A phenylalanine on a short helix, with a second phenylalanine right beside it, marks this site on the target, a bacterial protein annotated as NAD(P)H-quinone oxidoreductase subunit I, chloroplastic. The binder is an antibody Fv. Nothing here is measured: every structure and outcome comes from structure prediction.

Target sequence: MTEKVAEKVNIVINQKWCKKCGICAFFCPTNVLELDAKNGVMVKDLSACIKCKLCELRCPDFAIEVIVEGDERENTGS

Starting design: VH: QVQLVQSGGGLVQPGGSLRVSCAASGFTDGINVIDWVRQAPGKGFEWVGRSISYPGGETTEYAASVRGRFTISRHTSEDLLYLELNTVKTEDTAVYFCARLSRLPAGDGRSGFALDIWGQGTMVTVSS VL: DIQMTQSPSSVSASVGDRVIITCRASQGVYRNLAWYQQKPGRAPRLLIYDASTLQSGVPSRFSGRGSGTEFTLTINSLQPEDFATYYCQQLFGDPFTFGGGTKVEIK

Predicted structure:
């Protein structure tokens, strides 16, 4: 019997490396991120994330990472 | 208050080169994104490339149809952009527009992309 | 690339008519769709973004709706200045592609 487990996603931002350029928020196709003038890049709506990793790929300072947990292989291939 | 004023262009032979300029005014200190799109005579639009300017630098992106032949560059300020067309082909004949890509507020915390400000267009004709 | 199919390719209409233009995406683009108006020899003008939000200065007779793969632009009570070509653009997947256009002509 095989069960599917929904993939969990987390977005980790290294605020020390982030230069607050706003690229990741600007290009997010589903509006997951926003640039706050005081707090830097914030996750506004994690549930809207489609896991495209464009934010990770576009960041010139390598300050943002998309972590996908609980993928199908871990739960169905065991 | 953002305005995009274009210049350059004209007639060029196949295999030749020419430059189109886009002077921008009213840009912010943050991220500024300019797309280049073209419209062949009597046709619709094709995205050509993009310049992304931000406080720490800049990057460019190109459509597959022009990658390796066209170059987007910025003069010493963020306010002047060039599209250099090299090794041109007859199918590059078009009006070339620069346009600002913006993320605009749409209510309820949403925002949406659009090309909200357009240059007037510059005709490039590739003919023998 | 995401294909944008626009229909009809042209329409003949009279002042006061209601005009409906359809744009279909080859895959879902959520609400990432804009509509533009272009008159001959001119640069396009943004009408609608985020599928249904009117750009500042655009008359309320213009409206947009849709999400996913199907979108419409409606012009209620067509005016003389509305005779133009209309384009949709998806702004979800690179490259951001355009529909083929719909020419609205005087009948």
């Amino acid at each position: 019997m095989t069960e599917k487990v929904a993939e969990k996603v987390n977005i980790v931002i290294n605020q020390k490396w982030c230069k607050k350029c706003g690229i990741c928020a600007f290009f997010c196709p589903t509006n997951v991120l926003e640039l706050d003038a005081k707090n830097g890049v914030m996750v506004k709506d994690l549930s809207a994330c489609i896991k495209c990793k464009l934010c990770e790929l576009r960041c010139p300072d390598f300050a943002i990472e998309v972590i996908v947990e609980g993928d199908e292989r871990e739960n169905t291939g065991s | 208050q953002v305005q995009l004023v274009q210049s350059g262009g004209g007639l060029v032979q196949p295999g030749g080169s020419l430059r189109v300029s886009c002077a921008a005014s009213g840009f912010t200190d943050g991220i500024n994104v300019i797309d280049w799109v073209r419209q062949a005579p009597g046709k619709g639009f094709e995205w050509v490339g993009r310049s992304i300017s931000y406080p720490g630098g800049e990057t460019t992106e190109y459509a597959a149809s022009v990658r390796g032949r066209f170059t987007i560059s910025r003069h010493t300020s963020e306010d002047l952009l060039y599209l250099e067309l090299n090794t041109v082909k007859t199918e590059d004949t078009a009006v070339y527009f620069c346009a600002r890509l913006s993320r605009l507020p749409a209510g309820d915390g949403r925002s949406g992309f659009a090309l909200d400000i357009w240059g007037q267009g510059t005709m490039v004709t590739v003919s023998s | 690339d995401i294909q944008m199919t626009q229909s009809p390719s042209s329409v003949s209409a009279s002042v006061g008519d209601r005009v409906i233009i359809t744009c279909r995406a080859s895959q879902g683009v959520y609400r990432n769709l804009a509509w533009y108006q272009q008159k001959p020899g001119r640069a396009p003008r943004l009408l609608i973004y985020d599928a249904s939000t009117l750009q500042s200065g655009v008359p309320s007779r213009f409206s947009g709706r849709g999400s996913g793969t199907e979108f419409t632009l409606t012009i209620n009570s067509l005016q003389p200045e509305d005779f133009a070509t209309y384009y949709c653009q998806q702004l979800f997947g690179d490259p951001f592609t355009f529909g083929g256009g719909t020419k609205v002509e005087i009948k």

Numbering runs sequentially along each chain, not by an antibody scheme. Residues marked heavy-chain or light-chain are the binder's. Each round is compared with the baseline, the best design so far.

What does heavy-chain p.Ser111Gly + light-chain p.Phe92Leu do? The pair ranks worse. Heavy-chain Ser111 hydrogen-bonds to target Asn31, which glycine only grazes. Light-chain Phe92 rests on target Pro29 and Ile50, while leucine keeps only Pro29. Heavy-chain Arg103 also stops packing against target Phe26. Either substitution could be responsible.

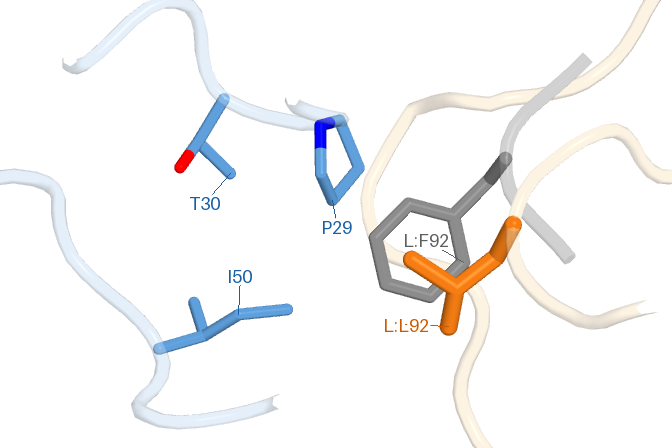
Light-chain p.Phe92Leu beside target Pro29, Thr30 and Ile50, with the old side chain gray, the new one orange and target residues blue. In every panel, a dashed line is a polar contact in that particular model; some don't hold up in repeat predictions, and the text doesn't count them.

How does heavy-chain p.Phe113Trp fare in CDR-H3? Predicted affinity is lower. Phenylalanine lies against target Phe26 and Phe27. Tryptophan keeps both, reaches Cys28 and Pro29, and hydrogen-bonds to the Phe26 backbone. The added contacts do not explain the drop, though the larger ring may crowd this spot.

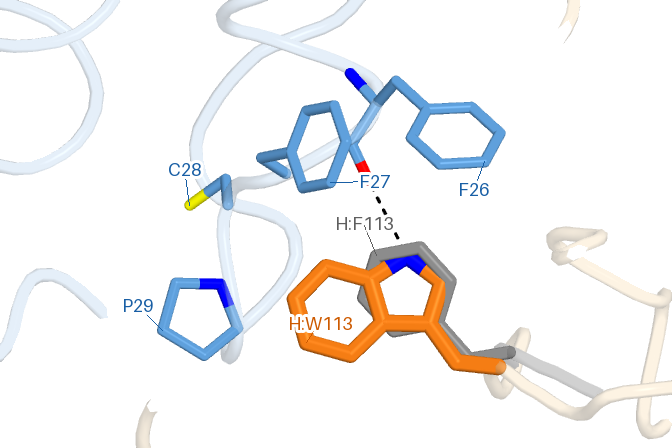
Heavy-chain p.Phe113Trp with target Phe26, Phe27, Cys28 and Pro29.

What follows from heavy-chain p.Tyr54Phe + p.Leu101His? The variant is expected to be a weaker binder. Without its hydroxyl, the ring at 54 still meets target Cys21 and Ile23 but loses Pro60. Histidine at 101 adds target Phe27 to leucine's contact with Phe26, yet may be too polar for that hydrophobic surface. The two effects cannot be separated.

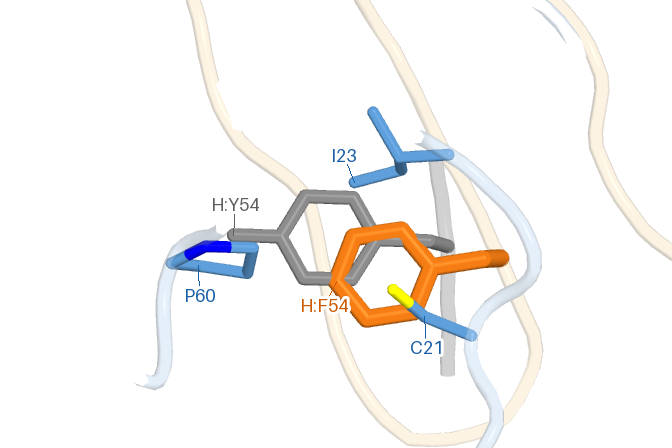
Heavy-chain p.Tyr54Phe with target Cys21, Ile23 and Pro60.

Where does heavy-chain p.Arg103Val + light-chain p.Tyr30Thr land? It ranks worse, and the model cannot place it reliably. In the baseline, heavy-chain Arg103 packs against target Phe26 and hydrogen-bonds to Asn31 and the backbone of Phe26 and Cys28. Light-chain Tyr30 covers target Thr30 and Ile50. Both replacements are probably too short for these roles.

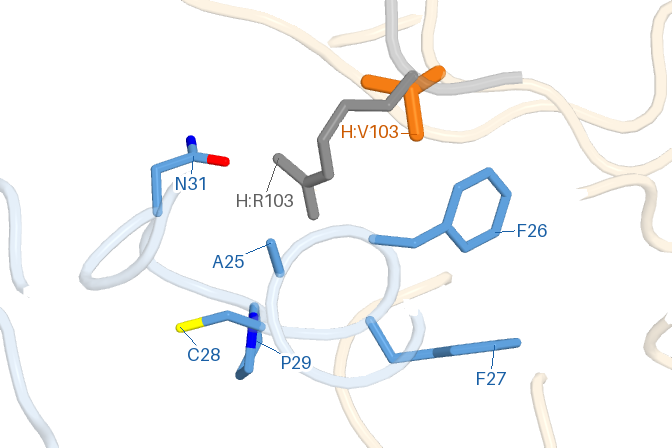
Heavy-chain p.Arg103Val with target Ala25 through Pro29 and Asn31.

What about light-chain p.Phe92Leu + p.Asp94Arg in CDR-L3? This is predicted to be severely damaging, with no dependable pose. Light-chain Asp94 forms a salt bridge with target Arg58, and arginine would turn that attraction into repulsion. The reversal is a plausible cause, but the ring on target Pro29 and Ile50 is removed too.

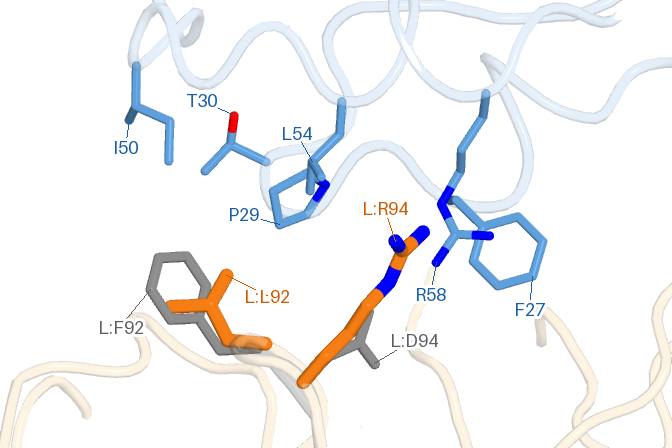
Light-chain p.Phe92Leu + p.Asp94Arg laid onto the baseline pose, near target Pro29, Ile50 and Arg58.

How does heavy-chain p.Tyr54Ile + p.Arg103Tyr compare? It ranks far worse, and its position on the target is uncertain. Isoleucine removes the ring that spans target Cys21, Ile23 and Pro60. Tyrosine at 103 probably cannot reproduce arginine's spread of hydrogen bonds, although either loss could contribute.

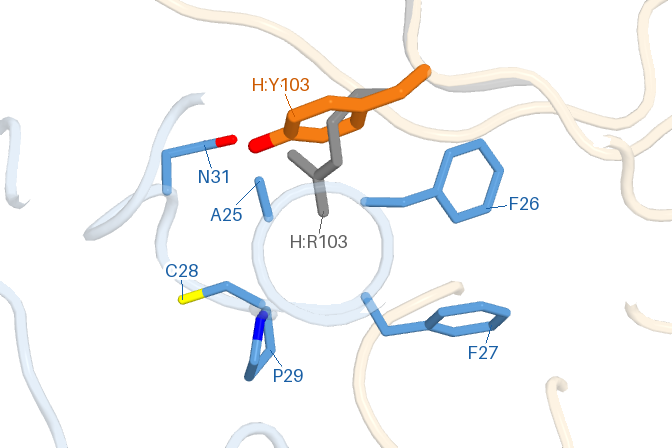
Heavy-chain p.Arg103Tyr laid onto the baseline pose, with target Ala25 through Pro29 and Asn31.

What is the effect of heavy-chain p.Leu101Arg + p.Arg103Asp? The design is predicted to bind much more weakly, and no trustworthy pose emerges. A charge replaces the leucine against target Phe26, while aspartate cannot donate hydrogen bonds to the backbone carbonyls that Arg103 reaches. An arginine two positions away apparently does not compensate.

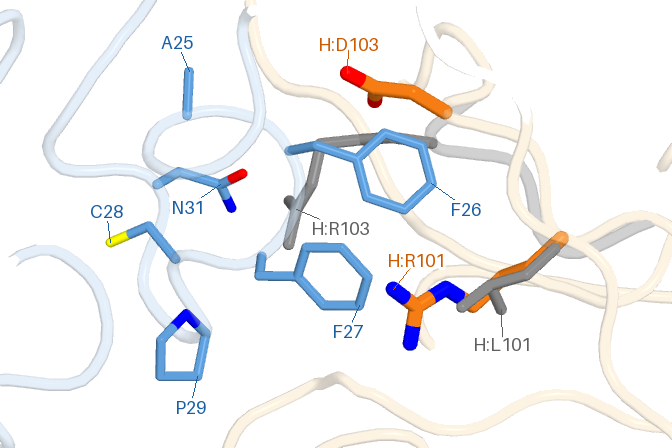
Heavy-chain p.Leu101Arg + p.Arg103Asp laid onto the baseline pose, with target Ala25 through Pro29 and Asn31.

And heavy-chain p.Ser102Trp + p.Arg103Tyr? Predicted affinity is far lower, with the binding mode unresolved. Serine at 102 only brushes target Phe26, so tryptophan adds bulk at the edge of the contact just as the arginine's hydrogen bonds are removed. Tryptophan's own effect is unknown.

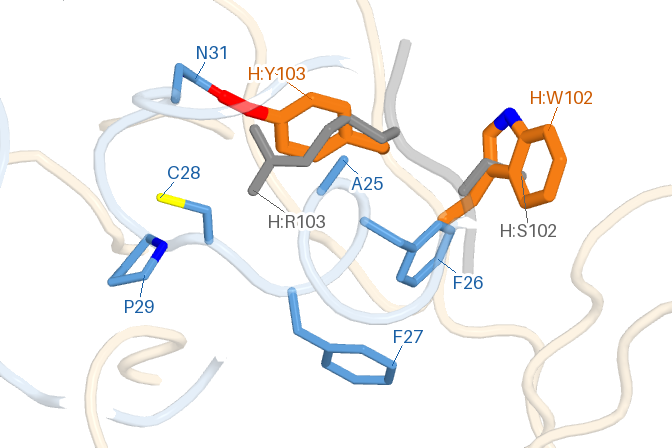
Heavy-chain p.Ser102Trp + p.Arg103Tyr with target Ala25 through Pro29 and Asn31.

What does heavy-chain p.Arg103Met do alone? It ranks worse, again without a reliable pose. Methionine is long and flexible like arginine but has neither its charge nor its hydrogen-bond donors. This isolated change suggests that the target needs the guanidinium group as well as the reach.

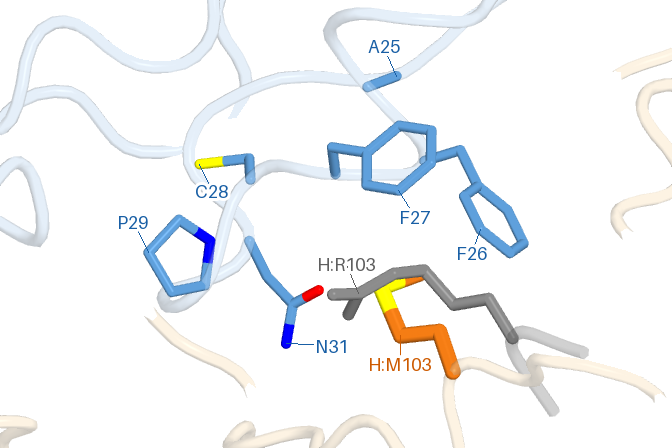
Heavy-chain p.Arg103Met with target Ala25 through Pro29 and Asn31.

How is heavy-chain p.Ile31Thr + p.Leu101Ile received? It is predicted to be tolerated, ranking about level, so the baseline stays. Threonine at 31 keeps target Phe26 and trades Ile23 packing for a hydrogen bond to the Cys21 backbone. Isoleucine at 101 adds target Phe27 to Phe26. Elsewhere, light-chain Phe92 gains target Leu54 and Arg58, while heavy-chain Tyr54 loses Ile23 and Pro60. Gains and losses seem to cancel.

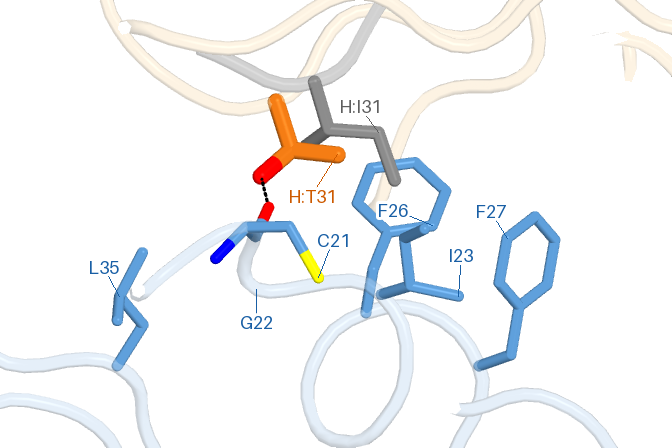
Heavy-chain p.Ile31Thr near target Cys21, Ile23 and Phe26.

What comes of heavy-chain p.Val33Trp in CDR-H1? It is expected to be a weaker binder. Valine sits against target Phe26 and Phe27, and tryptophan extends to Ile23. However, heavy-chain Ile31 loses target Ile23 and Phe26, and heavy-chain Ile52 loses Phe27. The large ring appears to displace its neighbours, a cost that new light-chain contacts do not repay.

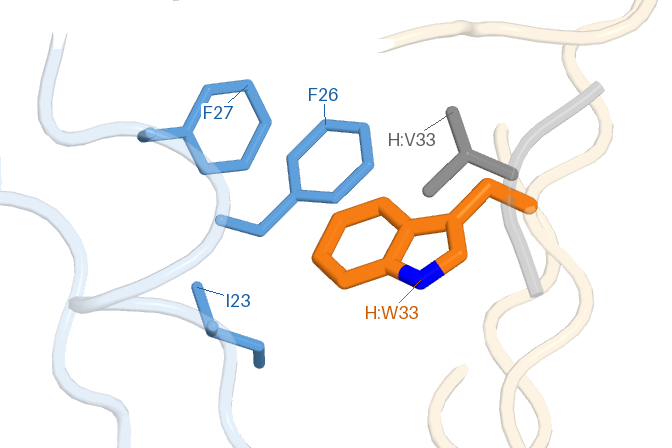
Heavy-chain p.Val33Trp with target Ile23, Phe26 and Phe27.

What does heavy-chain p.Pro55Ala change in CDR-H2? Predicted affinity is essentially unchanged, and the substitution is not kept. Proline touches target Cys21, whereas alanine makes no consistent contact. That interaction probably contributes little.

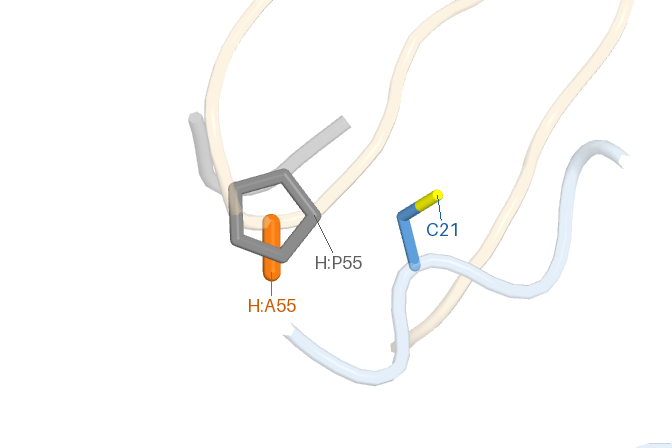
Heavy-chain p.Pro55Ala with target Cys21.

How does heavy-chain p.Ile31Leu + p.Gly57Tyr perform? It ranks better, and both substitutions enter the baseline. Leucine at 31 preserves the packing on target Ile23 and Phe26. Glycine at 57 has no lasting contact, while tyrosine reaches target Pro60. Rings stack well against proline, making this an appealing explanation, but neither substitution is tested alone.

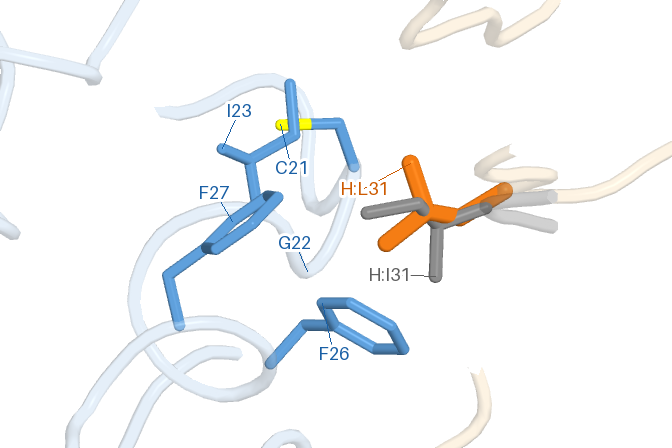
Heavy-chain p.Ile31Leu near target Ile23, Phe26 and Phe27.

What happens with light-chain p.Phe96Tyr? It is predicted to be advantageous and is carried forward. The phenylalanine has no persistent contact with the target, and the tyrosine just skims target Phe27. So faint a contact does not account for the gain.

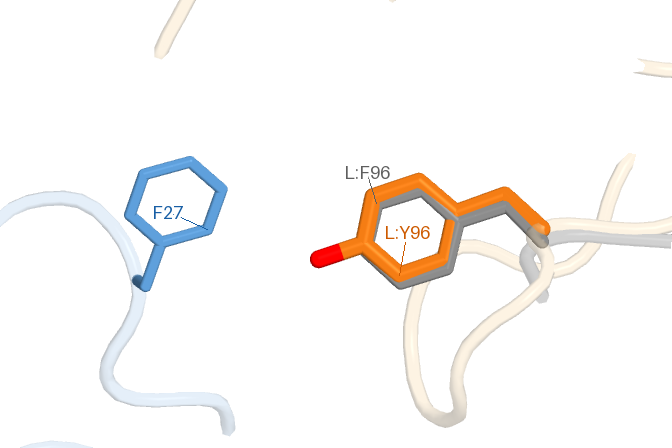
Light-chain p.Phe96Tyr with target Phe27.

Where does heavy-chain p.Ser111Trp rank? It comes out about level and is not adopted. Tryptophan gives up serine's side-chain hydrogen bond to target Asn31 but retains the one made by the backbone. That backbone bond, lost with glycine in the first round, may matter more than the hydroxyl.

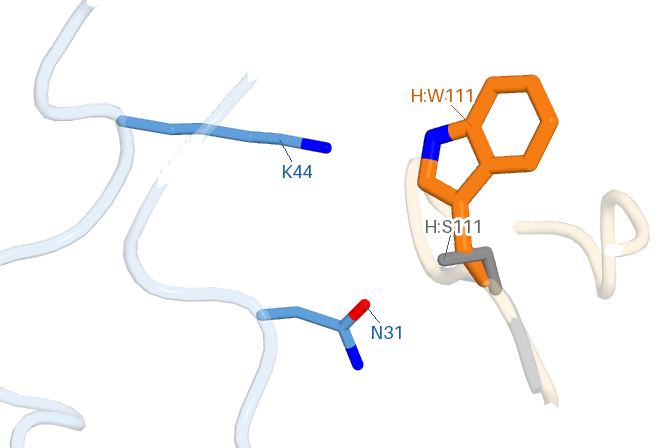
Heavy-chain p.Ser111Trp with target Asn31 and Lys44.

What is the result of heavy-chain p.Phe113Leu? The design is predicted to bind more tightly and becomes the baseline. Leucine keeps target Phe26 but gives up Phe27, so more contact is not the reason. Since tryptophan ranks worse here, a smaller hydrophobic side chain may simply fit with less strain.

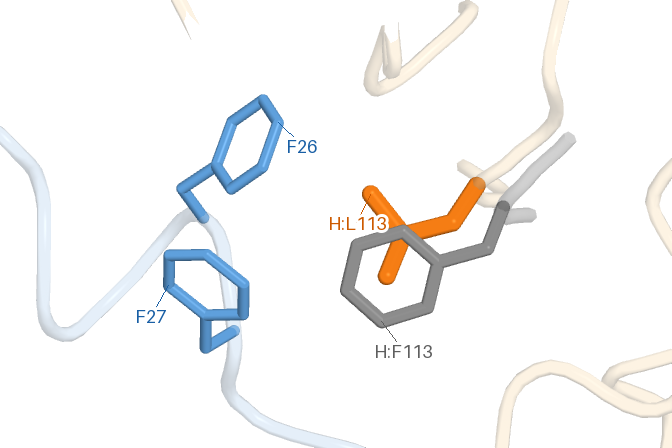
Heavy-chain p.Phe113Leu with target Phe26 and Phe27.

How does heavy-chain p.Arg103Phe turn out? It ranks far worse, and the model finds no convincing placement. In this baseline, the arginine packs against target Phe26 and hydrogen-bonds to the backbone of Ala25, Phe26 and Cys28. Phenylalanine could offer packing but none of those bonds, which again points to the guanidinium group.

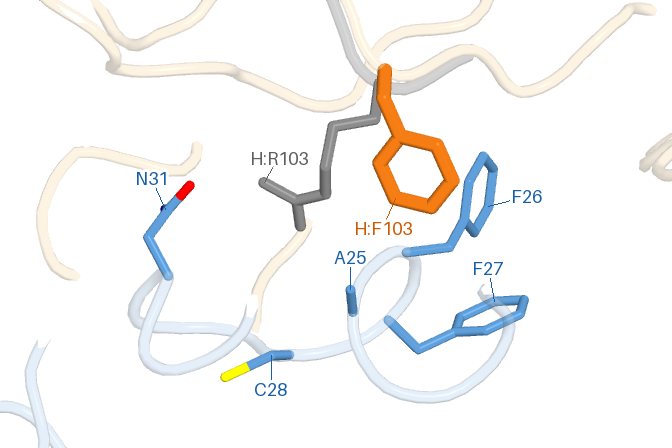
Heavy-chain p.Arg103Phe laid onto the baseline pose, with target Ala25 through Cys28 and Asn31.

The best design overall carries heavy-chain p.Ile31Leu + p.Gly57Tyr + p.Phe113Leu and light-chain p.Phe96Tyr. It ranks far better than the start, and its interface is predicted with confidence.

Final design: VH: QVQLVQSGGGLVQPGGSLRVSCAASGFTDGLNVIDWVRQAPGKGFEWVGRSISYPGYETTEYAASVRGRFTISRHTSEDLLYLELNTVKTEDTAVYFCARLSRLPAGDGRSGLALDIWGQGTMVTVSS VL: DIQMTQSPSSVSASVGDRVIITCRASQGVYRNLAWYQQKPGRAPRLLIYDASTLQSGVPSRFSGRGSGTEFTLTINSLQPEDFATYYCQQLFGDPYTFGGGTKVEIK

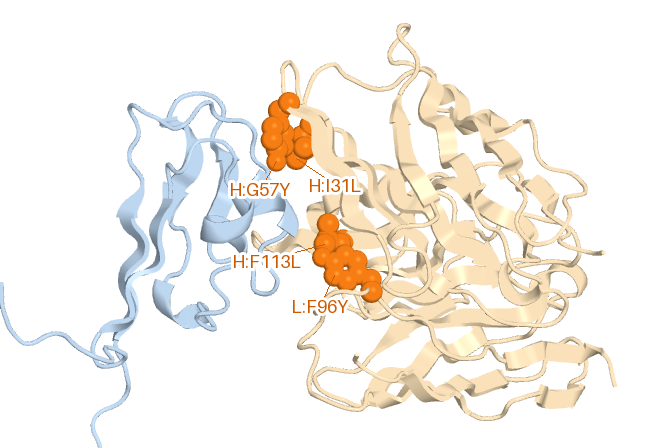
The whole final complex, with the target pale blue, the binder pale orange and side chains that differ from the start as orange spheres.

The predictions favor, above all, arginine at heavy-chain 103, donating hydrogen bonds to the target backbone where the helix around Phe26 ends. Every variant lacking it ranks worse or far worse. Target Ile23, Phe26 and Phe27 suit moderately sized hydrophobic side chains, here heavy-chain Leu31, Val33, Ile52, Leu101 and Leu113.

Around that core, the favored design places tyrosines at heavy-chain 54 and 57, against target Cys21 and Pro60 respectively. Light-chain Tyr30 and Phe92 cover the region of target Pro29, Thr30 and Ile50, and tyrosine is preferred to phenylalanine at light-chain 96. Heavy-chain Glu61 and light-chain Asp94 supply negative charge for target Arg58, and the CDR-H3 backbone hydrogen-bonds to target Asn31 and Lys44. Heavy-chain 55 and 111 allow some variation.

The predictions argue against replacing heavy-chain Arg103, against tryptophan at heavy-chain 33 or 113 and, less certainly, against a positive charge at light-chain 94. On this target, fit appears to matter more than added contact.